Nanobody design against a bacterial nucleoid-associated protein

The site on this bacterial nucleoid-associated protein posed a mixed chemical problem. A short strand ran beside helical surfaces, and its few nonpolar side chains lay among acidic and basic ones. A binder had to accommodate backbone polar groups, hydrocarbon and charges of both signs within a small area.

Target sequence: MSILDQGKMLLKAKQMQKELKNIEVEAQSGDGSITVVVNGEMHLKELTLDESFLKPENKRQLEKNIQQTISEAMSRAQAITAEKTREIMKGMNLNIPGL

Starting nanobody (VHH) sequence: QVQLQESGGGLVQAGGSLRLSCAASGSTSGINGMGWYRQAPGKEREFVAGILRVGVRNYADSVKGRFTISRDNAKNTVYLQMNSLKPEDTAVYYCAVDYDKRLTYPSTEEEEYDYWGQGTQVTVSS

The two are predicted to dock like this:
């Protein structure tokens, strides 16, 4: 791999990081009590709870919904990251086992 | 076929806000991605923001943090809330949708969008 090829890879990685940062994944719990936004860098950007569900008797259900909703958003964000990584590697004509 | 109707454009002072709407009608069940492009005079058309039916959003760097895209799936309508507007945001804004595509995130490539609106003018005065 040449010095020029190494520079192209670094520039592409920086471009991918910017593009992933601009992609946001929203997930919502089935009952609508929880909305979560995660970006393509796996940063949690927003956690919103519906006020009508903020009652002591809902504590355990809200905790479960939060965990499940974050997991869903993260899983979808990971899929997007994998897809964009594969596209970048194809564009750079790199052989990546398993892709 | 799918028809797109944009609304909400106009003249606003720098720092101001506008909210664009685009309602899709016709054979809408196959629509997945909806989004906005813009074209200033003498410039190429550029991606602004997009959103999939399942709530995956993508933004151009130049608008991230100032613009928010949302959609109402029941109404087949996409919205673009534009805050902190700058003279550089002056352009014709086009609504675009993809049809029967299995995108996992809103594409920035024009060729991925099958139907386009006629555009709505946004003018930001200094």
């Amino acid at each position: 791999m040449s010095i020029l090829d190494q520079g192209k890879m670094l520039l592409k990685a920086k471009q991918m990081q910017k593009e992933l940062k601009n992609i946001e994944v929203e997930a919502q719990s089935g009952d609508g009590s929880i909305t979560v936004v995660v970006n393509g860098e796996m940063h949690l950007k927003e956690l919103t709870l519906d006020e009508s569900f903020l009652k002591p008797e809902n504590k355990r259900q809200l905790e479960k919904n939060i965990q499940q909703t974050i997991s869903e958003a993260m899983s979808r964000a990971q899929a997007i990251t994998a897809e964009k990584t594969r596209e970048i590697m194809k564009g750079m004509n790199l052989n990546i086992p398993g892709l | 076929q799918v028809q797109l109707q944009e609304s909400g454009g106009g003249l606003v002072q720098a720092g101001g806000s506008l909210r664009l709407s685009c309602a899709a009608s016709g054979s809408t069940s196959g629509i997945n991605g909806m989004g906005w492009y813009r074209q200033a005079p003498g410039k190429e058309r550029e991606f602004v923001a997009g959103i999939l039916r399942v709530g995956v959003r993508n933004y151009a760097d130049s608008v991230k943090g100032r613009f928010t895209i949302s959609r109402d799936n029941a109404k087949n309508t996409v919205y673009l809330q534009m805050n902190s507007l700058k003279p550089e945001d002056t352009a014709v804004y086009y609504c675009a949708v993809d049809y029967d595509k299995r995108l996992t995130y809103p594409s920035t490539e024009e060729e991925e969008y099958d139907y386009w609106g006629q555009g709505t003018q946004v003018t930001v005065s200094s």

Residues are numbered sequentially along each chain, not by an antibody scheme. All structures and effects described here were computed, and none was checked by experiment.

In the starting model, the binder's CDR2 lay along the target strand, with Gly55, Arg57 and Tyr59 making backbone hydrogen bonds to target Glu26, Glu24 and Asn22, respectively. In CDR3, Thr104 and Tyr105 met the helix bearing target Ile80 and Glu83. Each mutant was built from, and compared with, the best design so far, called the incumbent. Mutations always refer to the binder.

1. N58Q/Y105F had a negative predicted effect. Binder Asn58 had rested against target Ile23, while Tyr105 had packed against Ile23, Ile80 and Lys84 and hydrogen-bonded to Glu87. The mutant could not be placed reliably on the target. Phenylalanine lacks the tyrosine hydroxyl and glutamine lengthens the amide side chain, but their effects could not be separated.

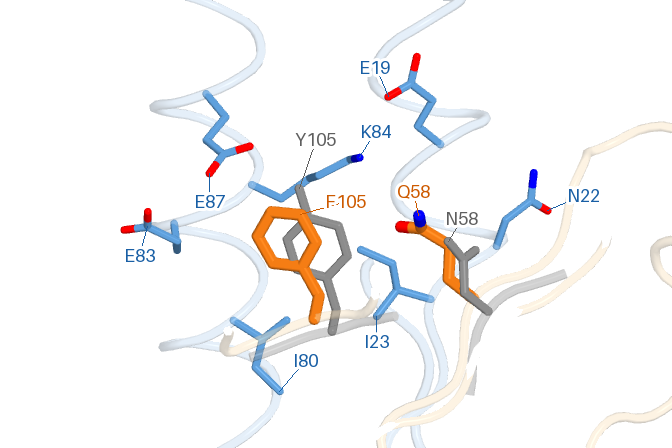
N58Q/Y105F near target Ile23, Ile80, Lys84 and Glu87, with old side chains in gray, new ones in orange and target residues in blue. The close-ups each come from a single predicted structure, whose polar contacts are dashed; some don't hold up in repeat predictions, and the text doesn't count them.

2. For V56T/R57K, the predicted effect was negative. Binder Val56 had packed against target Val25 and Ile80, whereas threonine only grazed that area. Lys57 kept the backbone hydrogen bond to target Glu24 but lost arginine's packing and salt bridge with Glu26. Keeping the positive charge thus did not preserve the ion pair, although either mutation could have contributed to the decline.

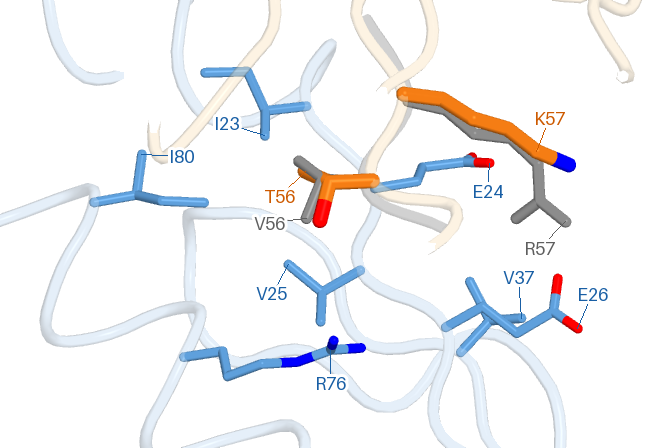
V56T/R57K beside target Glu24, Val25, Glu26 and Ile80.

3. T104I gave a positive predicted effect and became the incumbent. Threonine had hydrogen-bonded to target Glu83; isoleucine instead packed against Ala79, Ile80 and Glu83. Even a glutamate offers hydrocarbon along its side chain, and covering this patch of helix probably outweighed an exposed hydrogen bond that water could replace.

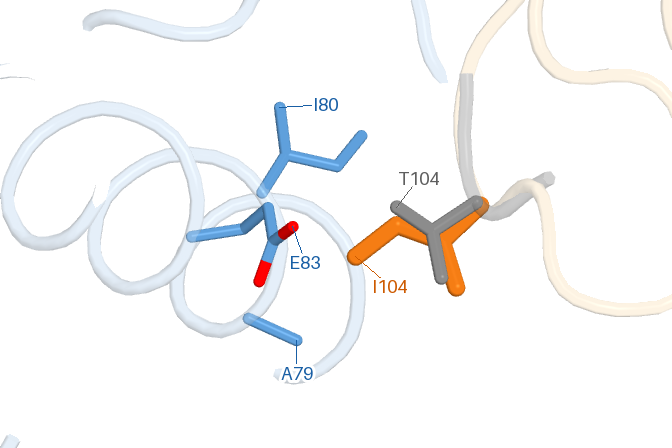
T104I with target Ala79, Ile80 and Glu83.

4. The predicted effect of V56G/Y105G was strongly negative. Glycine removed the binder side chains that had converged on target Ile80, along with Tyr105's contacts to Ile23, Lys84 and Glu87. No dependable arrangement of the complex emerged. Lost nonpolar packing and more flexible loops were both plausible causes.

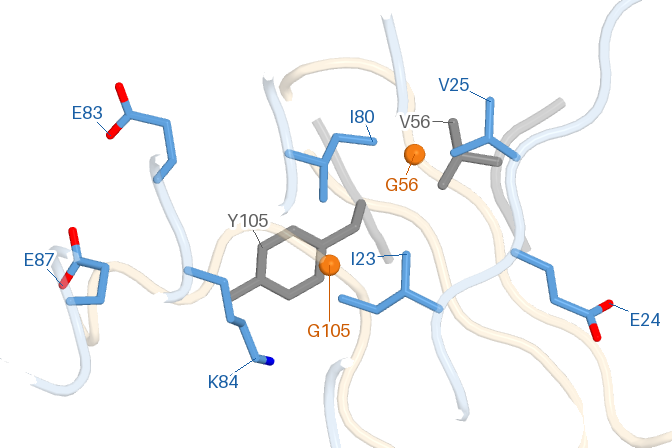
V56G/Y105G near target Ile23, Ile80, Lys84 and Glu87.

5. G55S/R57P/N58E produced a large negative predicted effect, and its binding mode was uncertain. In the incumbent, binder Gly55 and Arg57 paired with the target backbone, Arg57 formed salt bridges with Glu24 and Glu26, and Asn58 touched Ile23. Proline has neither a backbone NH nor a charge, and Glu58 added an acid near an acidic surface. These were reasonable suspects, but no mutation was isolated.

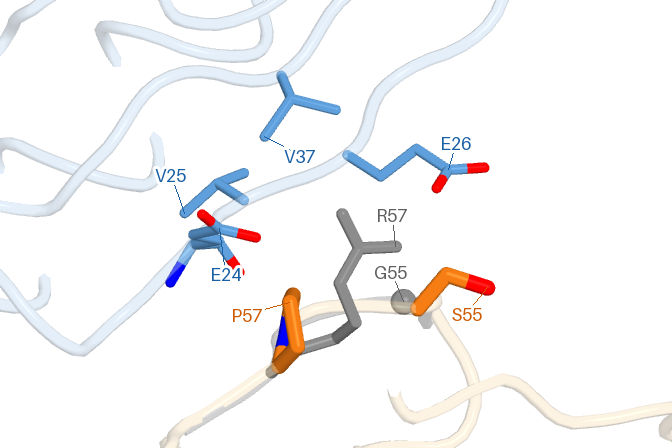
G55S/R57P near target Glu24, Val25 and Glu26, with the mutant laid onto the earlier design's pose.

6. With V56I/N58F, the predicted effect was sharply negative. Binder Val56 had contacted target Ile80 and Asn58 had contacted Ile23, so larger hydrophobic residues might have seemed suitable. Yet the model found no convincing placement. The extra bulk may have crowded the strand pairing, though there were no reliable contacts to show it.

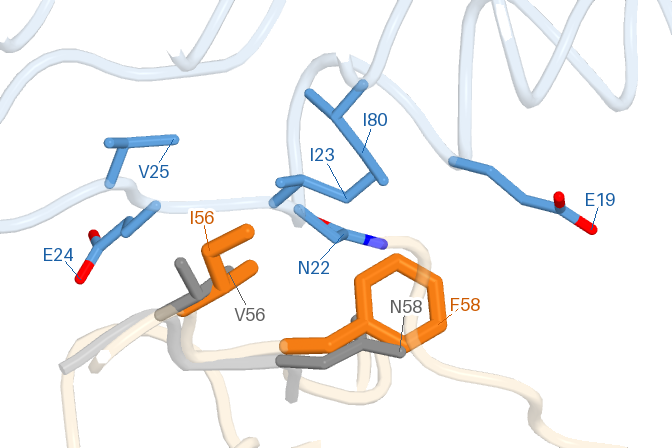
V56I/N58F near target Ile23, Val25 and Ile80.

7. V56Y/Y59H/Y105L was strongly negative in its predicted effect. It put a large ring where binder Val56 had met target Ile80, changed the residue whose backbone bonded to Asn22, and replaced Tyr105's ring and hydroxyl with an aliphatic branch. The docking became unreliable, leaving the cause unresolved.

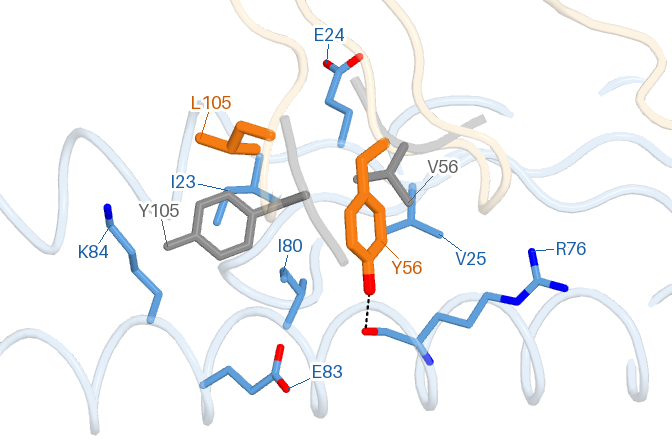
V56Y/Y105L near target Ile23, Ile80, Glu83 and Lys84.

8. A large negative predicted effect followed Y59H/I104V. Binder His59 lost the backbone hydrogen bond to target Asn22 and scarcely reached it. Val104 still packed against Glu83 but no longer against Ala79 or Ile80, consistent with its shorter reach. Elsewhere, binder Arg57 exchanged its salt bridge to target Glu26 for one to Glu46, and framework Lys64 gave up Glu24 for a hydrogen bond to Asn22. The interface had apparently shifted, and either mutation could have been responsible.

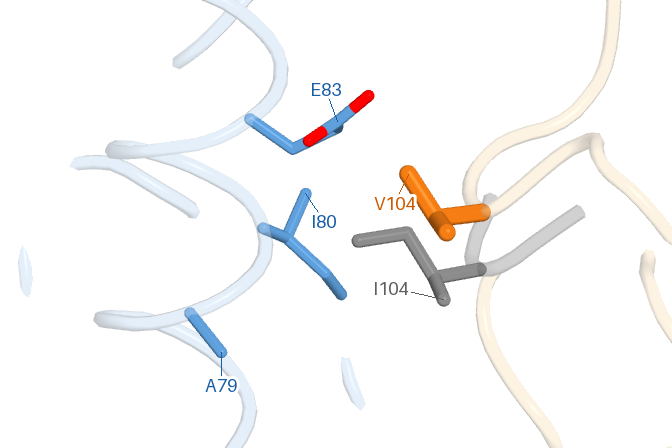
I104V with target Ala79, Ile80 and Glu83.

9. For V54I/Y105W, the prediction was a strongly negative effect, with no trustworthy pose. Binder Val54 had bonded to target Arg76 through its backbone, which isoleucine could in principle also do. Tryptophan demanded more room than Tyr105 had occupied among Ile23, Ile80 and Lys84, but this pair alone could not assign the loss.

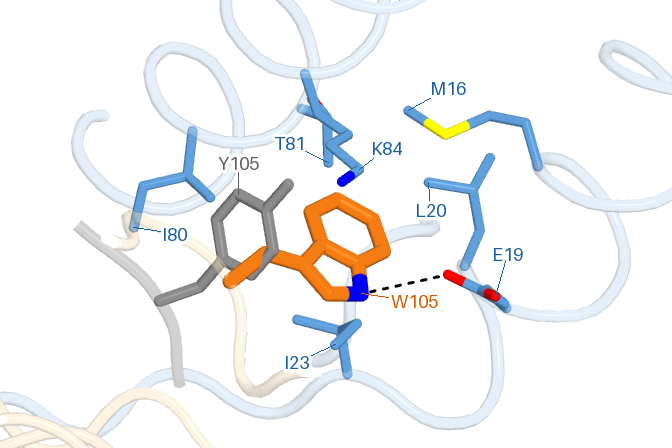
Y105W among target Met16, Leu20, Ile23, Ile80 and Lys84.

10. The predicted effect of R57F/Y59N was also heavily negative. Phenylalanine removed the binder charge that had paired with target Glu24 and Glu26, and asparagine replaced the ring of the residue bonded to Asn22. Both could still have made backbone hydrogen bonds, yet no well-defined complex formed, suggesting that side chains helped hold the pairing in place.

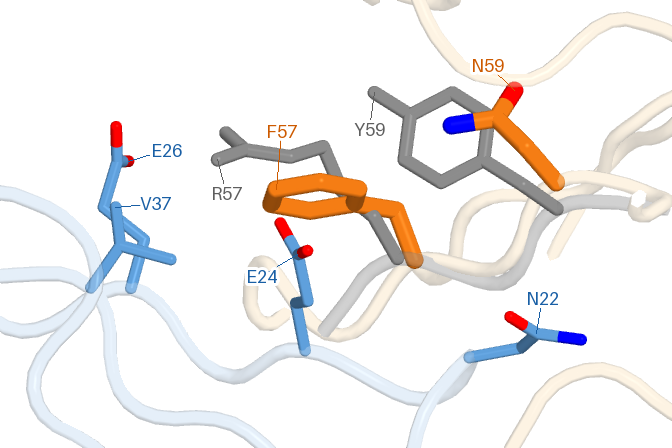
R57F/Y59N near target Asn22, Glu24 and Glu26.

11. N58R had an essentially neutral predicted effect and was not retained. Like asparagine, the binder's new arginine packed against target Ile23, and it added a salt bridge to Glu19. It also approached the positively charged Lys84, so attraction and repulsion may have roughly cancelled.

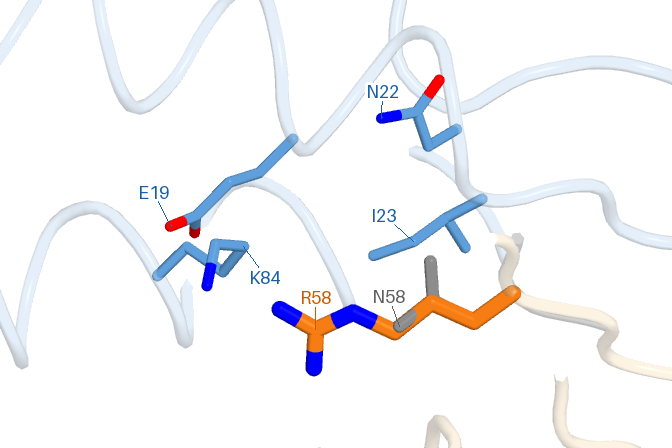
N58R with target Glu19, Ile23 and Lys84.

12. Y105W by itself had a large negative predicted effect. The indole kept contact with target Ile23 and Lys84, but left Ile80 and Glu87 for Met16, Leu20 and a hydrogen bond to Glu19. Binder Ile104 came away from Ala79 and Ile80, and Gly55 lost its backbone bond to Glu26. New contacts from binder Tyr59 to Glu24 and Asp61 to Lys21 did not compensate. The bigger ring seemed to have displaced the binder, which could also account for mutant 9 without implicating V54I.

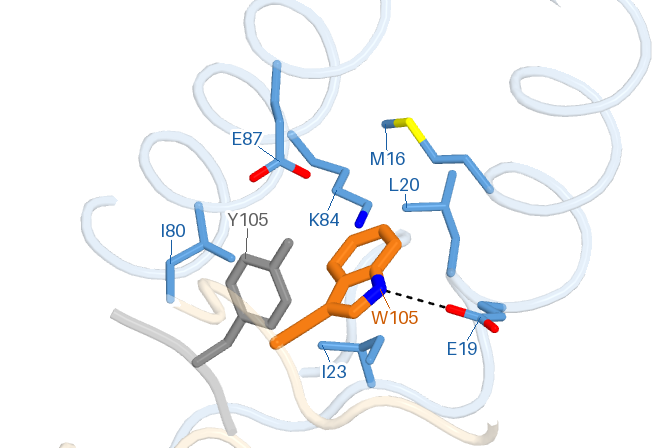
Y105W with target Met16, Glu19, Leu20, Ile23, Ile80, Lys84 and Glu87.

13. G55N/N58V/Y105E yielded a strongly negative predicted effect and no settled pose. The mutations altered binder residues that had bonded to target Glu26 and packed against Ile23 and Ile80. Glu105 was a plausible liability, since it put an acid on a nonpolar patch near Glu83 and Glu87, but it was not tested separately.

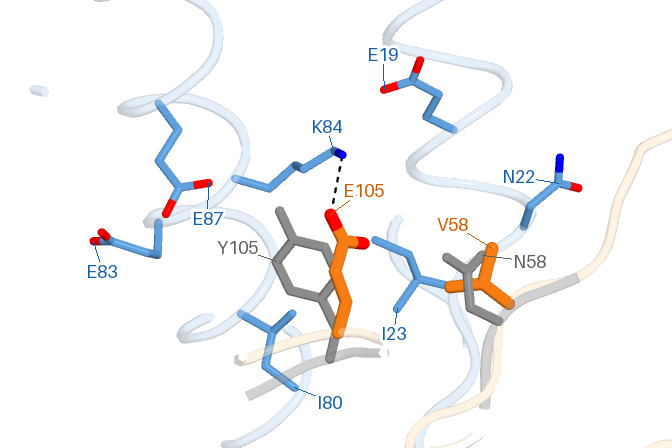
N58V/Y105E near target Ile23, Ile80, Glu83 and Glu87.

14. The predicted effect of V56T/N58R was positive, and both mutations entered the incumbent. Binder Thr56 traded valine's packing on target Ile80 for a hydrogen bond to Arg76. Arg58 again contacted Ile23 and paired with Glu19, close to Lys84. Binder Tyr105 gained packing on Glu83, while Gly55 lost its backbone bond to Glu26. Because N58R alone had been neutral, the gain appeared to need threonine, perhaps in cooperation with the arginine. Threonine had made no such hydrogen bond in mutant 2, so its value probably depended on its neighbors.

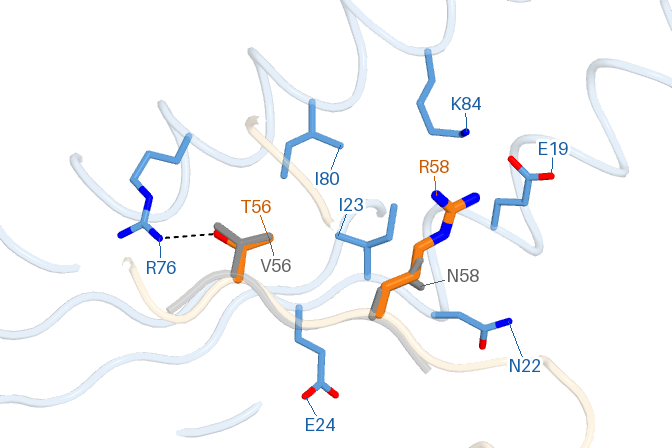
V56T/N58R with target Glu19, Ile23, Arg76, Ile80 and Lys84.

15. G30S/G55L/R102S had a positive predicted effect, and all three mutations were carried forward. Binder Gly55 had by then only brushed target Glu24 and Glu26; leucine restored the backbone bond to Glu26 and packed against that residue. Binder Arg57 lost its salt bridge to Glu24. Positions 30 in CDR1 and 102 in CDR3 made no persistent target contact before or after. Leu55 offered the most visible explanation, but indirect effects of the serines could not be excluded.

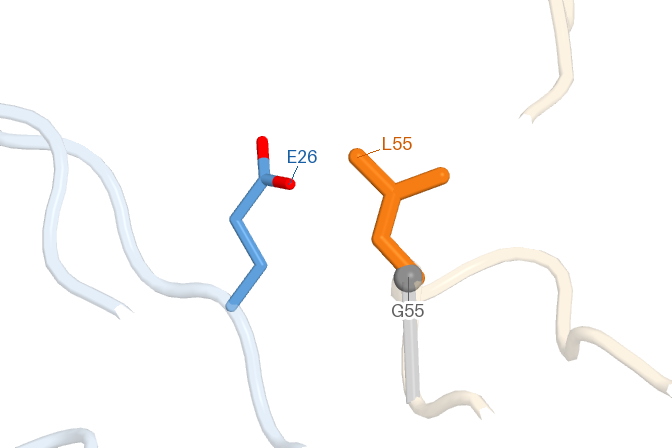
G55L beside target Glu26.

16. R57N had a severely negative predicted effect. Binder Arg57 had combined a backbone bond to target Glu24 with a salt bridge to Glu26, and with asparagine the complex could no longer be modelled with confidence. This single mutation suggested that arginine's reach and charge helped anchor CDR2, in keeping with the losses in every other mutant that replaced it.

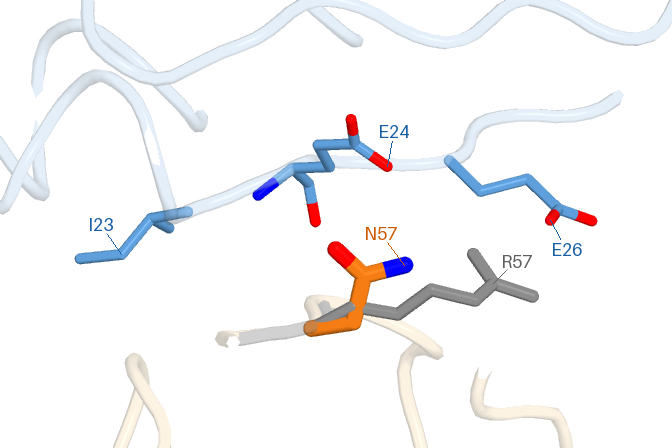
R57N near target Ile23, Glu24 and Glu26, with the mutant laid onto the earlier design's pose.

The best design overall was mutant 15, carrying G30S/G55L/V56T/N58R/R102S/T104I. Its predicted effect relative to the start was strongly positive, and its interface was modelled with confidence.

Final nanobody sequence: QVQLQESGGGLVQAGGSLRLSCAASGSTSSINGMGWYRQAPGKEREFVAGILRVLTRRYADSVKGRFTISRDNAKNTVYLQMNSLKPEDTAVYYCAVDYDKSLIYPSTEEEEYDYWGQGTQVTVSS

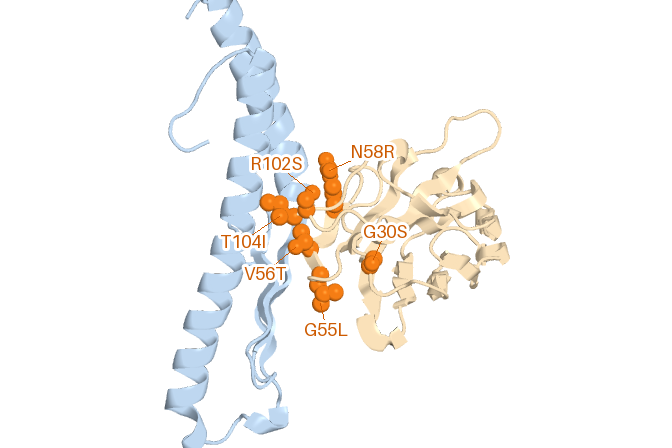
The whole final complex, with the target in pale blue, the binder in pale orange and side chains that differ from the start as orange spheres.

The predictions favored a binder whose CDR2 backbone paired with target Asn22, Glu24 and Glu26 through positions 59, 57 and 55. They favored arginine at 57 for its salt bridge to Glu26 and, on evidence from combined mutations, leucine at 55, tyrosine at 59, and a small hydroxyl-bearing threonine at 56 facing Arg76, together with arginine at 58 reaching Glu19. In support, the binder's Val54 backbone bonded to Arg76, and framework Asp61 paired with Lys18 and bonded to Asn22.

On the helix, the predictions favored a hydrophobic isoleucine at 104 covering target Ala79, Ile80 and Glu83, and tyrosine at 105 against Ile23, Ile80, Glu83 and Lys84. Tyrosine's hydrogen bond to Glu87 was absent from the final model, so its fit may have mattered more. The clearest things to avoid were a short neutral residue at 57 and tryptophan at 105. Less certainly, since they appeared only in combinations, the predictions also disfavored larger hydrophobic residues at 56 and 58, valine at 104, and the other replacements tried for Arg57, Tyr59 and Tyr105.